# Minibinder mutants against a Bacteroidota 3-keto-disaccharide hydrolase domain-containing protein

Target sequence: MKKLFVILGILLVCDTYAQQMKPLFNGKDLTGWYSFLKSEGKNNDSAGVFSVKDGLLHVTGKEFGYIVTNKKFNDFHLVAEFKWGERKYPPRENRVRDNGILYCVADSDRVWPRAIECQIQEGDCGDFWLIDSVTLIIEGTQTQATKNTRVAKKKDNEKPTGEWNRLEIIFKNGKCTHIMNGVVVNEGTDASLHTGRILVQSEGAEIYYRKIEIEEL

Starting binder sequence: MSRVEEISELASDAMVPNQFSRKEQKLFAKVIKALSEEDFQELKRYILNDDEEGVANFLDRKAAERQ

Predicted complex (target, then binder):
Amino acid sequence: MKKLFVILGILLVCDTYAQQMKPLFNGKDLTGWYSFLKSEGKNNDSAGVFSVKDGLLHVTGKEFGYIVTNKKFNDFHLVAEFKWGERKYPPRENRVRDNGILYCVADSDRVWPRAIECQIQEGDCGDFWLIDSVTLIIEGTQTQATKNTRVAKKKDNEKPTGEWNRLEIIFKNGKCTHIMNGVVVNEGTDASLHTGRILVQSEGAEIYYRKIEIEEL
Amino acid sequence: MSRVEEISELASDAMVPNQFSRKEQKLFAKVIKALSEEDFQELKRYILNDDEEGVANFLDRKAAERQ
């Protein structure tokens, strides 16, 4: 008596979980971040430079400093949505508004730590800053290792002050891609950094973030 | 080494090149190149003292004098 084997093939359930953007900013508080102010140090934000209200991260700009993630990231896709506020403070009263998102941020606290920056500055959103001897390859040429190297964006696509902007950073295998409102505005390869924290600056201008999300790649 | 390069080398980890737009950096590079030696030494003192507001006010004043 031959046993009939029904090969109901074990269907390989394709267990590809679509990796999803996760909140890096939770819309309620600064859980997962700590503050550092140039004049006040770590977790000493008496002036309320960084706060959360009505689902918005509010950066007053009153003092130079940052919030930074407790967690380090390797490869990632970051999305941030920001809008400039009205207020400016010394030394920025007569200057364009300035902020920035830093990635691959070194562990030691100072203004500013070794990192790669996606500049957030009126007219210059998406520029690189390479802080403390960081290098990239830009269009086949390695940048000079200096204390602060700037690489101008190749395209403009920021919206006017007072409107929401969407910024994306894709960091993968040493490649950095800055995207403003769906357009790639700057890119580099062979970054000299590969891991570190994520940081949001305060630089004398009021700014709101309604979204900061990340997907580890 | 150019004056602009010298300023960049003197700037501390905590200083300040990030406060200026690309347009402002181009303007201030011209200003720095044209400073008297006395004025250039004054600018370097602001930088060595980590005086961000002093740097900004100095460069604004010197730029205005040249208009």
């Amino acid at each position: 008596m031959k046993k009939l084997f029904v090969i109901l093939g074990i269907l390989l359930v394709c267990d590809t979980y679509a990796q999803q953007m996760k909140p890096l900013f939770n819309g309620k508080d600064l859980t997962g971040w700590y503050s550092f102010l140039k004049s006040e140090g770590k977790n000493n934000d008496s002036a309320g430079v960084f706060s959360v209200k009505d689902g918005l991260l509010h950066v007053t700009g009153k003092e130079f400093g940052y919030i930074v993630t407790n967690k380090k990231f390797n490869d990632f896709h970051l999305v941030a949505e920001f809008k400039w506020g009205e207020r400016k403070y010394p030394p920025r009263e007569n200057r364009v508004r300035d902020n920035g998102i830093l990635y691959c941020v070194a562990d030691s606290d100072r203004v500013w730590p070794r990192a790669i920056e996606c500049q957030i500055q009126e007219g210059d959103c998406g520029d690189f800053w390479l802080i403390d001897s960081v290098t990239l390859i830009i269009e086949g040429t390695q940048t000079q290792a200096t204390k602060n190297t700037r690489v101008a964006k190749k395209k403009d696509n920021e919206k006017p002050t007072g409107e929401w902007n969407r910024l994306e950073i894709i960091f993968k295998n040493g490649k950095c891609t800055h995207i403003m409102n769906g357009v790639v505005v700057n890119e580099g390869t062979d970054a000299s950094l590969h891991t570190g924290r994520i940081l949001v600056q305060s630089e004398g201008a009021e700014i709101y973030y309604r979204k900061i999300e990340i997907e580890e790649l | 080494m150019s004056r602009v390069e010298e300023i960049s080398e003197l700037a501390s980890d905590a200083m300040v090149p990030n406060q200026f737009s690309r347009k402002e950096q181009k303007l201030f590079a011209k200003v720095i190149k044209a400073l008297s030696e006395e004025d250039f030494q004054e600018l370097k003192r602001y930088i060595l003292n980590d005086d961000e507001e002093g740097v900004a006010n100095f460069l604004d004043r010197k730029a205005a004098e040249r208009q």

All structures and effects on binding were computed rather than measured.

## Helix 4 and the loop before it

Glu53Val, in the binder's helix 4, gave a predicted gain over the starting design. The glutamate had rested against target Pro91, whereas valine reached both Pro90 and Pro91, whose nonpolar rings probably suited a hydrophobic neighbour. This mutant became the current lead.

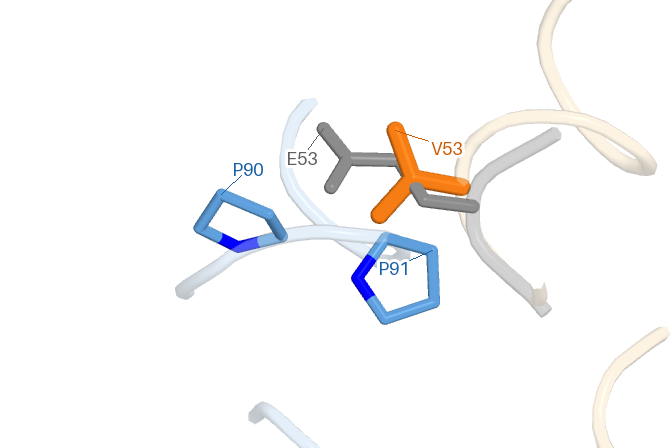
Glu53Val beside target Pro90 and Pro91, with the old side chain gray, the new one orange and target residues blue. Dashes in these pictures mark polar contacts in a single prediction; the text goes by what most predictions agree on, which may be fewer bonds.

Asp50Glu added a predicted gain and was kept. This loop position gave up its salt bridge to target Lys38 and now only grazed it, while binder Asp13 formed a bridge to target Lys147. The local contacts did not explain the gain, though the distant bridge may have contributed.

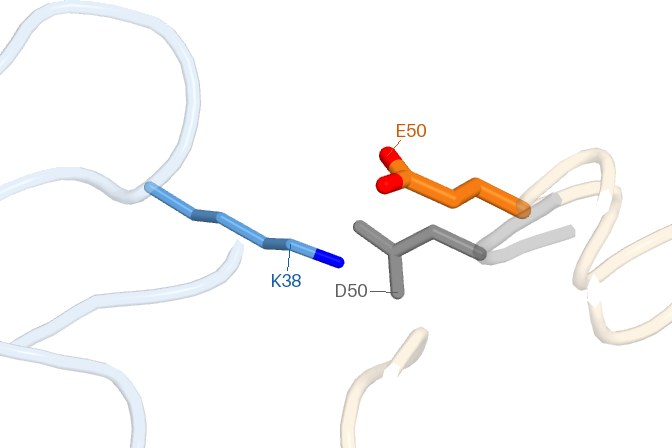
Asp50Glu beside target Lys38.

## The loop after helix 1

Val16Leu brought a predicted loss. Valine had nestled against target Phe64, Val111 and Trp112, but leucine held no stable contact, and binder Pro17 lost its contact with Trp112. The longer side chain may have fitted this hydrophobic patch poorly, outweighing new bonds elsewhere to target Lys38 and Lys147.

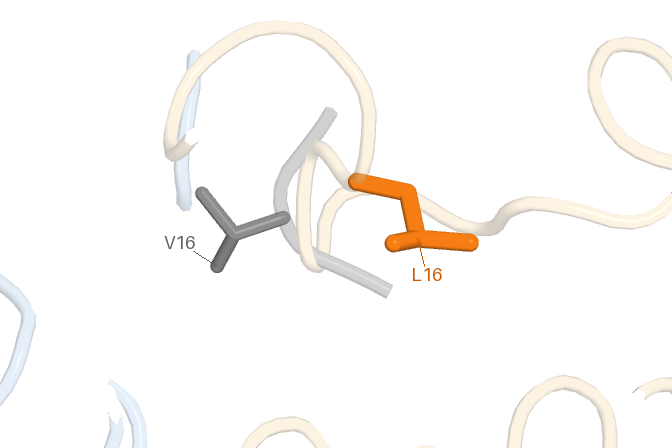
Val16Leu, with the old binder overlaid on the new pose.

For Asp13Leu/Pro17Thr/Asp60Leu, the result was a predicted loss. The leucines removed salt bridges to target Lys147 and Arg95, and threonine lacked proline's contact with target Trp112. New hydrogen bonds from binder Gln19 to target Arg95 and Gln121 apparently did not compensate, but no single substitution could be blamed.

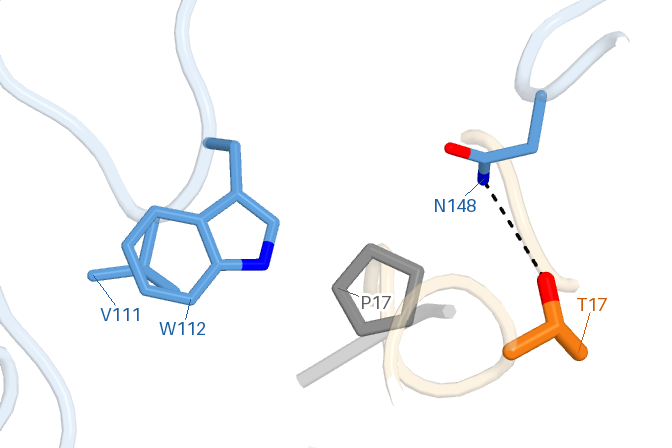
Pro17Thr with target Val111, Trp112 and Asn148.

Asn18Ile produced a predicted gain and joined the current lead. Asparagine had touched target Trp129 and hydrogen-bonded to Asn148, whereas isoleucine lay against target Pro91. Next door, binder Gln19 picked up the Trp129 contact and hydrogen bonds to target Glu117 and Gln121, so the benefit may have come from a reseated loop.

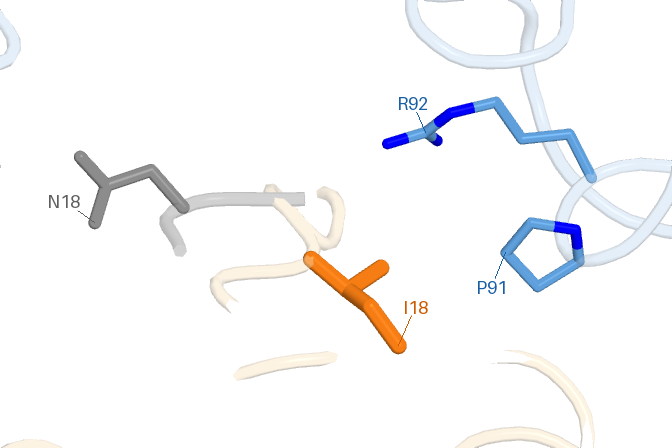
Asn18Ile near target Pro91 and Arg92, with the old binder overlaid on the new pose.

A large predicted loss followed Ser21Glu. Serine had only brushed target Val96, Gln121, Asp124 and Arg150, yet the mutant could not be placed reliably on the target. Glutamate was probably too bulky for this enclosed spot, and Asp124 may have repelled it.

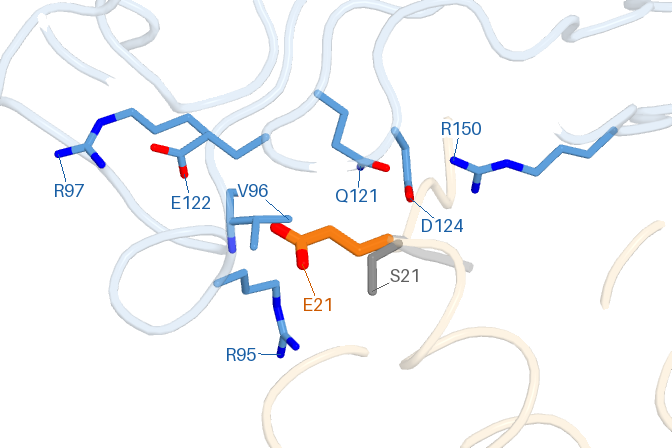
Ser21Glu overlaid on the earlier pose, among target residues including Val96, Gln121, Asp124 and Arg150.

## Charged residues of helices 2 and 4

Glu24Phe, in helix 2, caused a large predicted loss. Glutamate had lain against target Arg95 and formed a salt bridge with it, and with phenylalanine no dependable complex emerged. An aromatic ring can stack on arginine, but here it seemed a poor replacement for a negative charge.

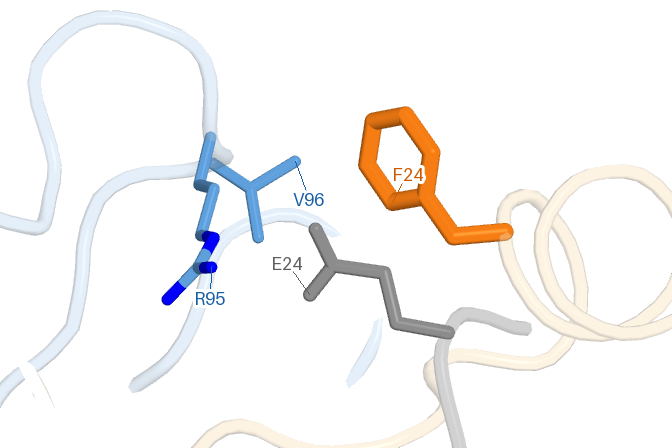
Glu24Phe with target Arg95 and Val96.

The triple mutant Arg22Pro/Glu52Ile/Asp60His also showed a large predicted loss, and its position on the target was uncertain. It removed the side chains that bridged to target Asp124 and Asp127 (binder Arg22), Lys38 (binder Glu52) and Arg95 (binder Asp60). Proline also lacks the amide hydrogen that Arg22 may have used in its backbone bond to Asp124. The separate costs could not be resolved.

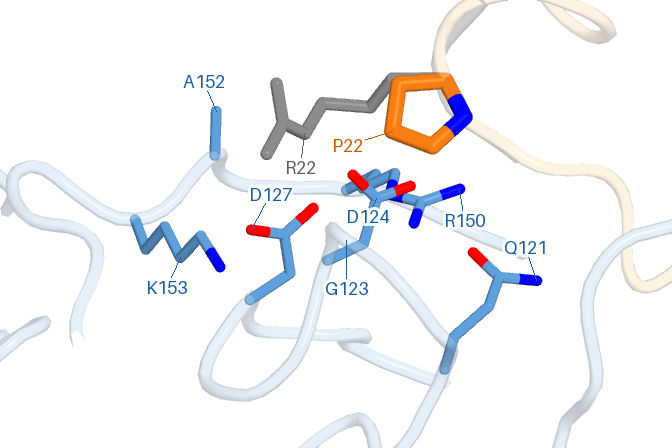
Arg22Pro overlaid on the earlier pose, near target residues including Asp124, Asp127, Arg150 and Ala152.

Asp60Ser, made alone in helix 4, led to a large predicted loss. Serine is neutral and could not reproduce the aspartate's salt bridge to target Arg95, which may be why the binder found no well-defined position.

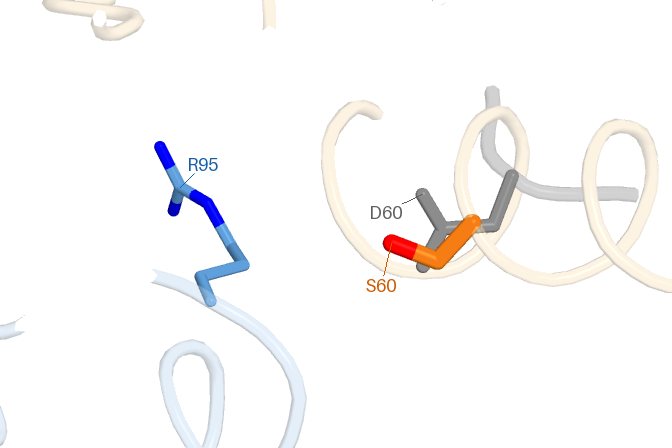
Asp60Ser beside target Arg95.

With Asp60Glu, the predicted loss was again large. The charge was preserved, but the mutant had no trustworthy placement. Taken with the serine result, this suggested that the bridge to target Arg95 depended on aspartate's shorter reach as well as its charge.

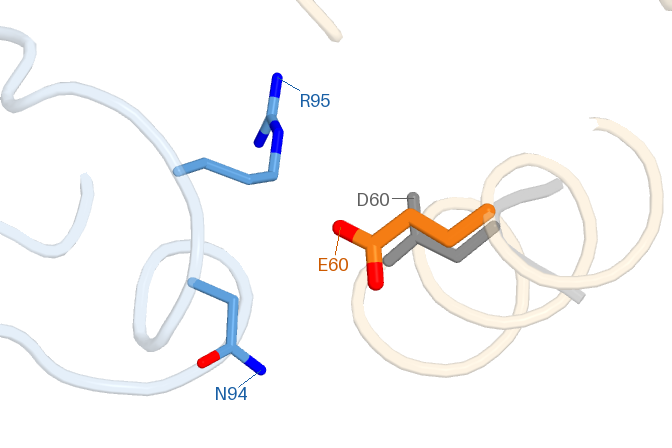
Asp60Glu with target Asn94 and Arg95.

Glu24Lys came out as a large predicted loss. It put a positive charge where glutamate had paired with target Arg95, and the binding arrangement became uncertain. Repulsion was plausible, but the missing salt bridge would account for both the lysine and phenylalanine results.

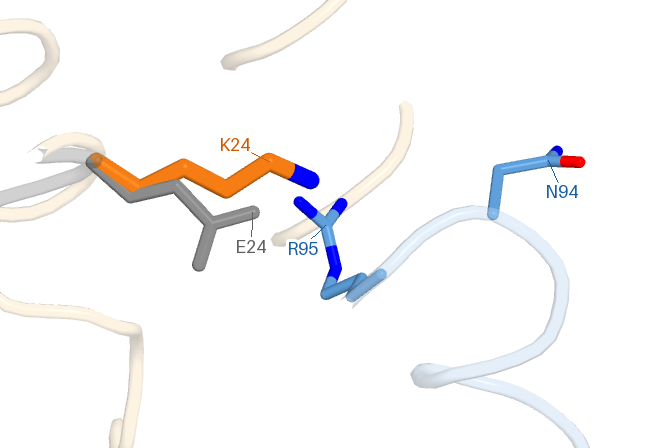
Glu24Lys overlaid on the earlier pose, near target Asn94 and Arg95.

## The flanks and the central loop

Met15Glu/Asp50Gln/Val53Leu, with position 50 changing from the current lead's glutamate (Glu50Gln), yielded a predicted gain, and all three substitutions were carried forward. In the loop after helix 1, Glu15 kept methionine's backbone hydrogen bond to target Lys38 and its contacts with Arg110 and Val111. It no longer leaned on Lys38 but added a hydrogen bond to the Val111 backbone. Binder position 50 still only skimmed Lys38, and position 53 still met target Pro90. The new hydrogen bond was a possible cause, although no substitution was tested alone.

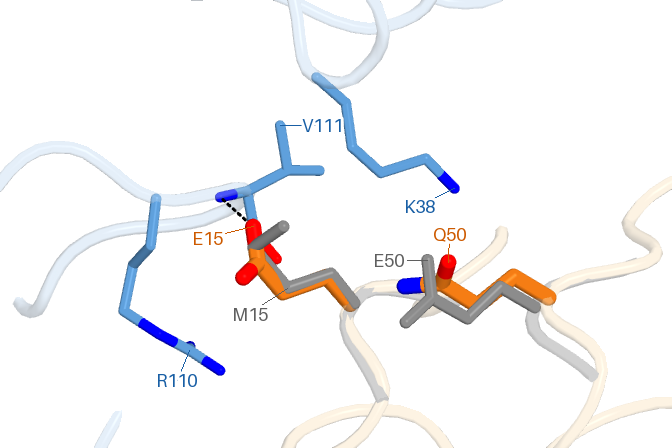
Met15Glu and Glu50Gln with target Lys38, Arg110 and Val111.

In helix 1, Asp13Arg resulted in a predicted loss. Aspartate's salt bridge to target Lys147 disappeared, and arginine made only glancing contact with target Arg110. A positive side chain was probably ill suited to these basic neighbours.

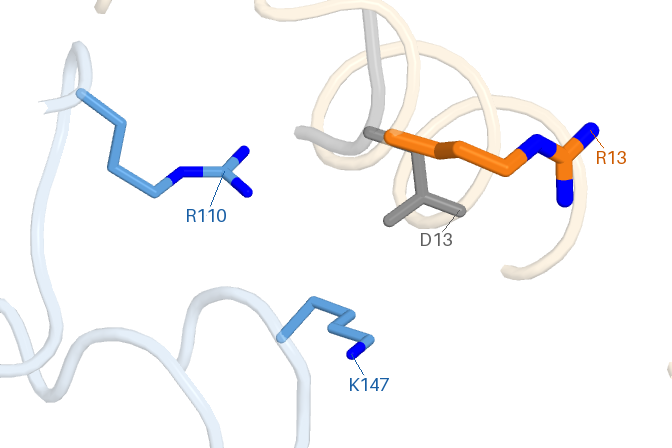
Asp13Arg with target Arg110 and Lys147.

Ala56Tyr, in helix 4, was a predicted loss. Alanine had scarcely reached target Pro91 and Arg95, while tyrosine pressed against both and hydrogen-bonded to target Arg92. Binder Gln50 also gained a hydrogen bond to target Lys38. However, binder Ile18 lost Pro91 and binder Gln19 lost target Glu203, suggesting that the ring made its contacts at the loop's expense.

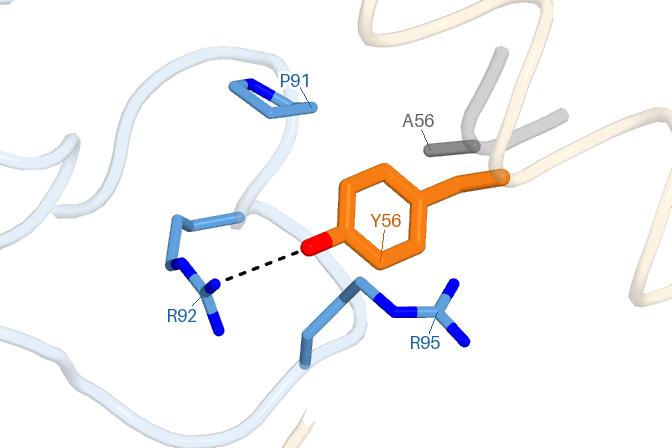
Ala56Tyr with target Pro91, Arg92 and Arg95.

The loop substitution Phe20Trp gave a predicted loss. Tryptophan retained the backbone hydrogen bond to target Arg150 but not phenylalanine's contact with target Arg95, against which binder Glu24 and Phe28 now settled. Binder Ile18 came away from target Pro91, and binder Gln19 lost hydrogen bonds to target Glu117 and Glu203. The larger ring probably displaced the loop.

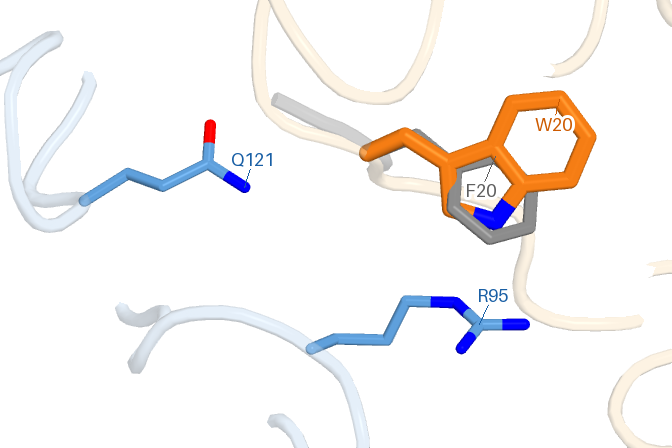
Phe20Trp with target Arg95 and Gln121.

Shortening a side chain with Glu15Asp brought a predicted loss. Aspartate kept the backbone bond to target Lys38 and formed a salt bridge with target Arg110, but gave up the close fit against Arg110 and Val111 and the hydrogen bond to the Val111 backbone. Reach seemed to matter more here than an extra charge pair.

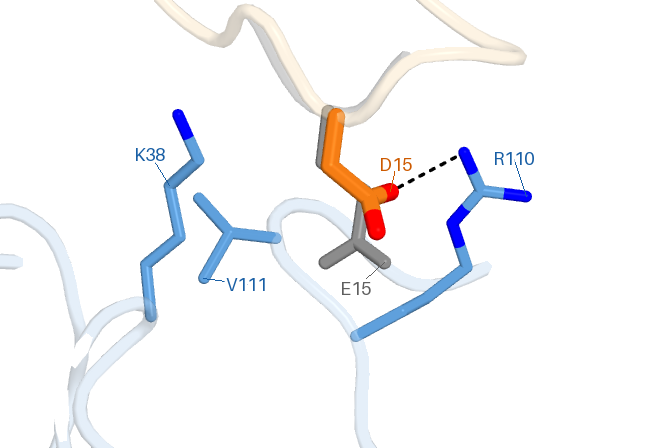
Glu15Asp with target Lys38, Arg110 and Val111.

For Ala56Gln, the predicted loss was large. Alanine's light contact with target Pro91 and Arg95 gave way to a complex too uncertain to interpret. Both glutamine and tyrosine fared worse than alanine, which suggested limited room, though the contacts did not show why glutamine cost more.

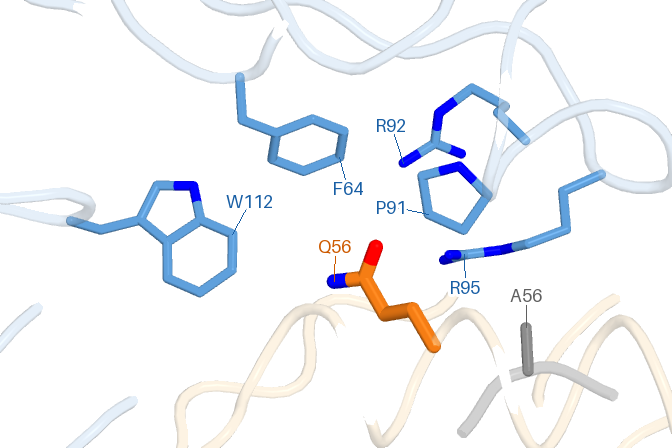
Ala56Gln among target Phe64, Pro91, Arg92, Arg95 and Trp112.

Ser21Glu, repeated on the current lead, once more gave a large predicted loss. Serine had still sat just within reach of target Val96, Gln121, Asp124 and Arg150, and the mutant again lacked a credible placement. The intervening substitutions had apparently made this spot no more tolerant of glutamate.

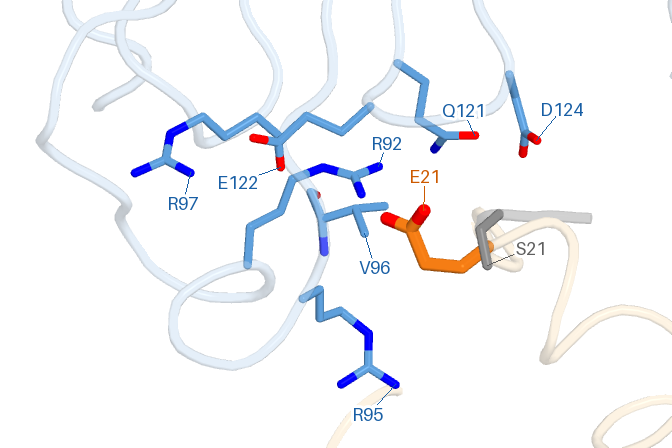
Ser21Glu overlaid on the earlier pose, among target residues including Arg95, Val96, Gln121 and Asp124.

## The whole interface

The best design overall carried Met15Glu/Asn18Ile/Asp50Gln/Glu53Leu relative to the start. It showed a large predicted gain over that design, and its interface was modelled with confidence.

Final binder sequence: MSRVEEISELASDAEVPIQFSRKEQKLFAKVIKALSEEDFQELKRYILNQDELGVANFLDRKAAERQ

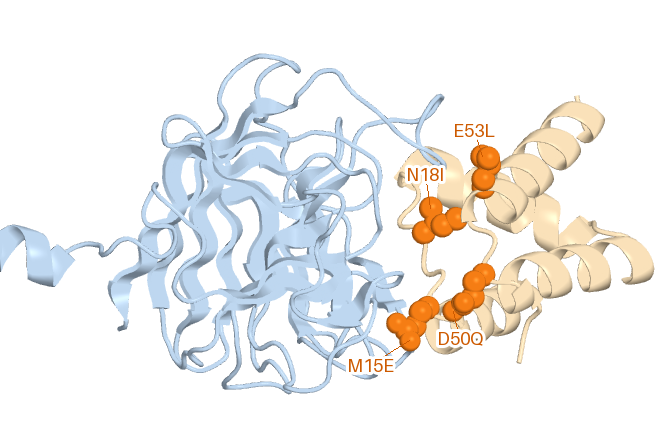
The final complex, with the target pale blue, the binder pale orange and side chains that differ from the start as orange spheres.

The predictions favored acidic binder residues opposite the target's basic ones: Glu24 and Asp60 at Arg95, and Asp13 at Lys147. Binder Glu52 paired with target Lys38, and binder Arg22 with target Asp124 and Asp127, although these two were changed only in combination. At binder position 15, glutamate, which reached the backbone of target Val111, was preferred to aspartate.

Nonpolar side chains were favored at binder positions 18 and 53, against target Pro91 and Pro90, with Val16 and Pro17 retained near target Val111 and Trp112. Binder Phe20 lay on target Arg95, while binder Gln19 tied the loop to target Arg92, Glu117, Gln121 and Glu203.

The predictions argued against removing or reversing the charges facing target Arg95, and against enlarging binder Val16, Phe20, Ser21, Ala56 or Asp60. Even one added methylene could bring a predicted loss, and new contacts did not pay when they came at the cost of those made by binder Ile18 and Gln19.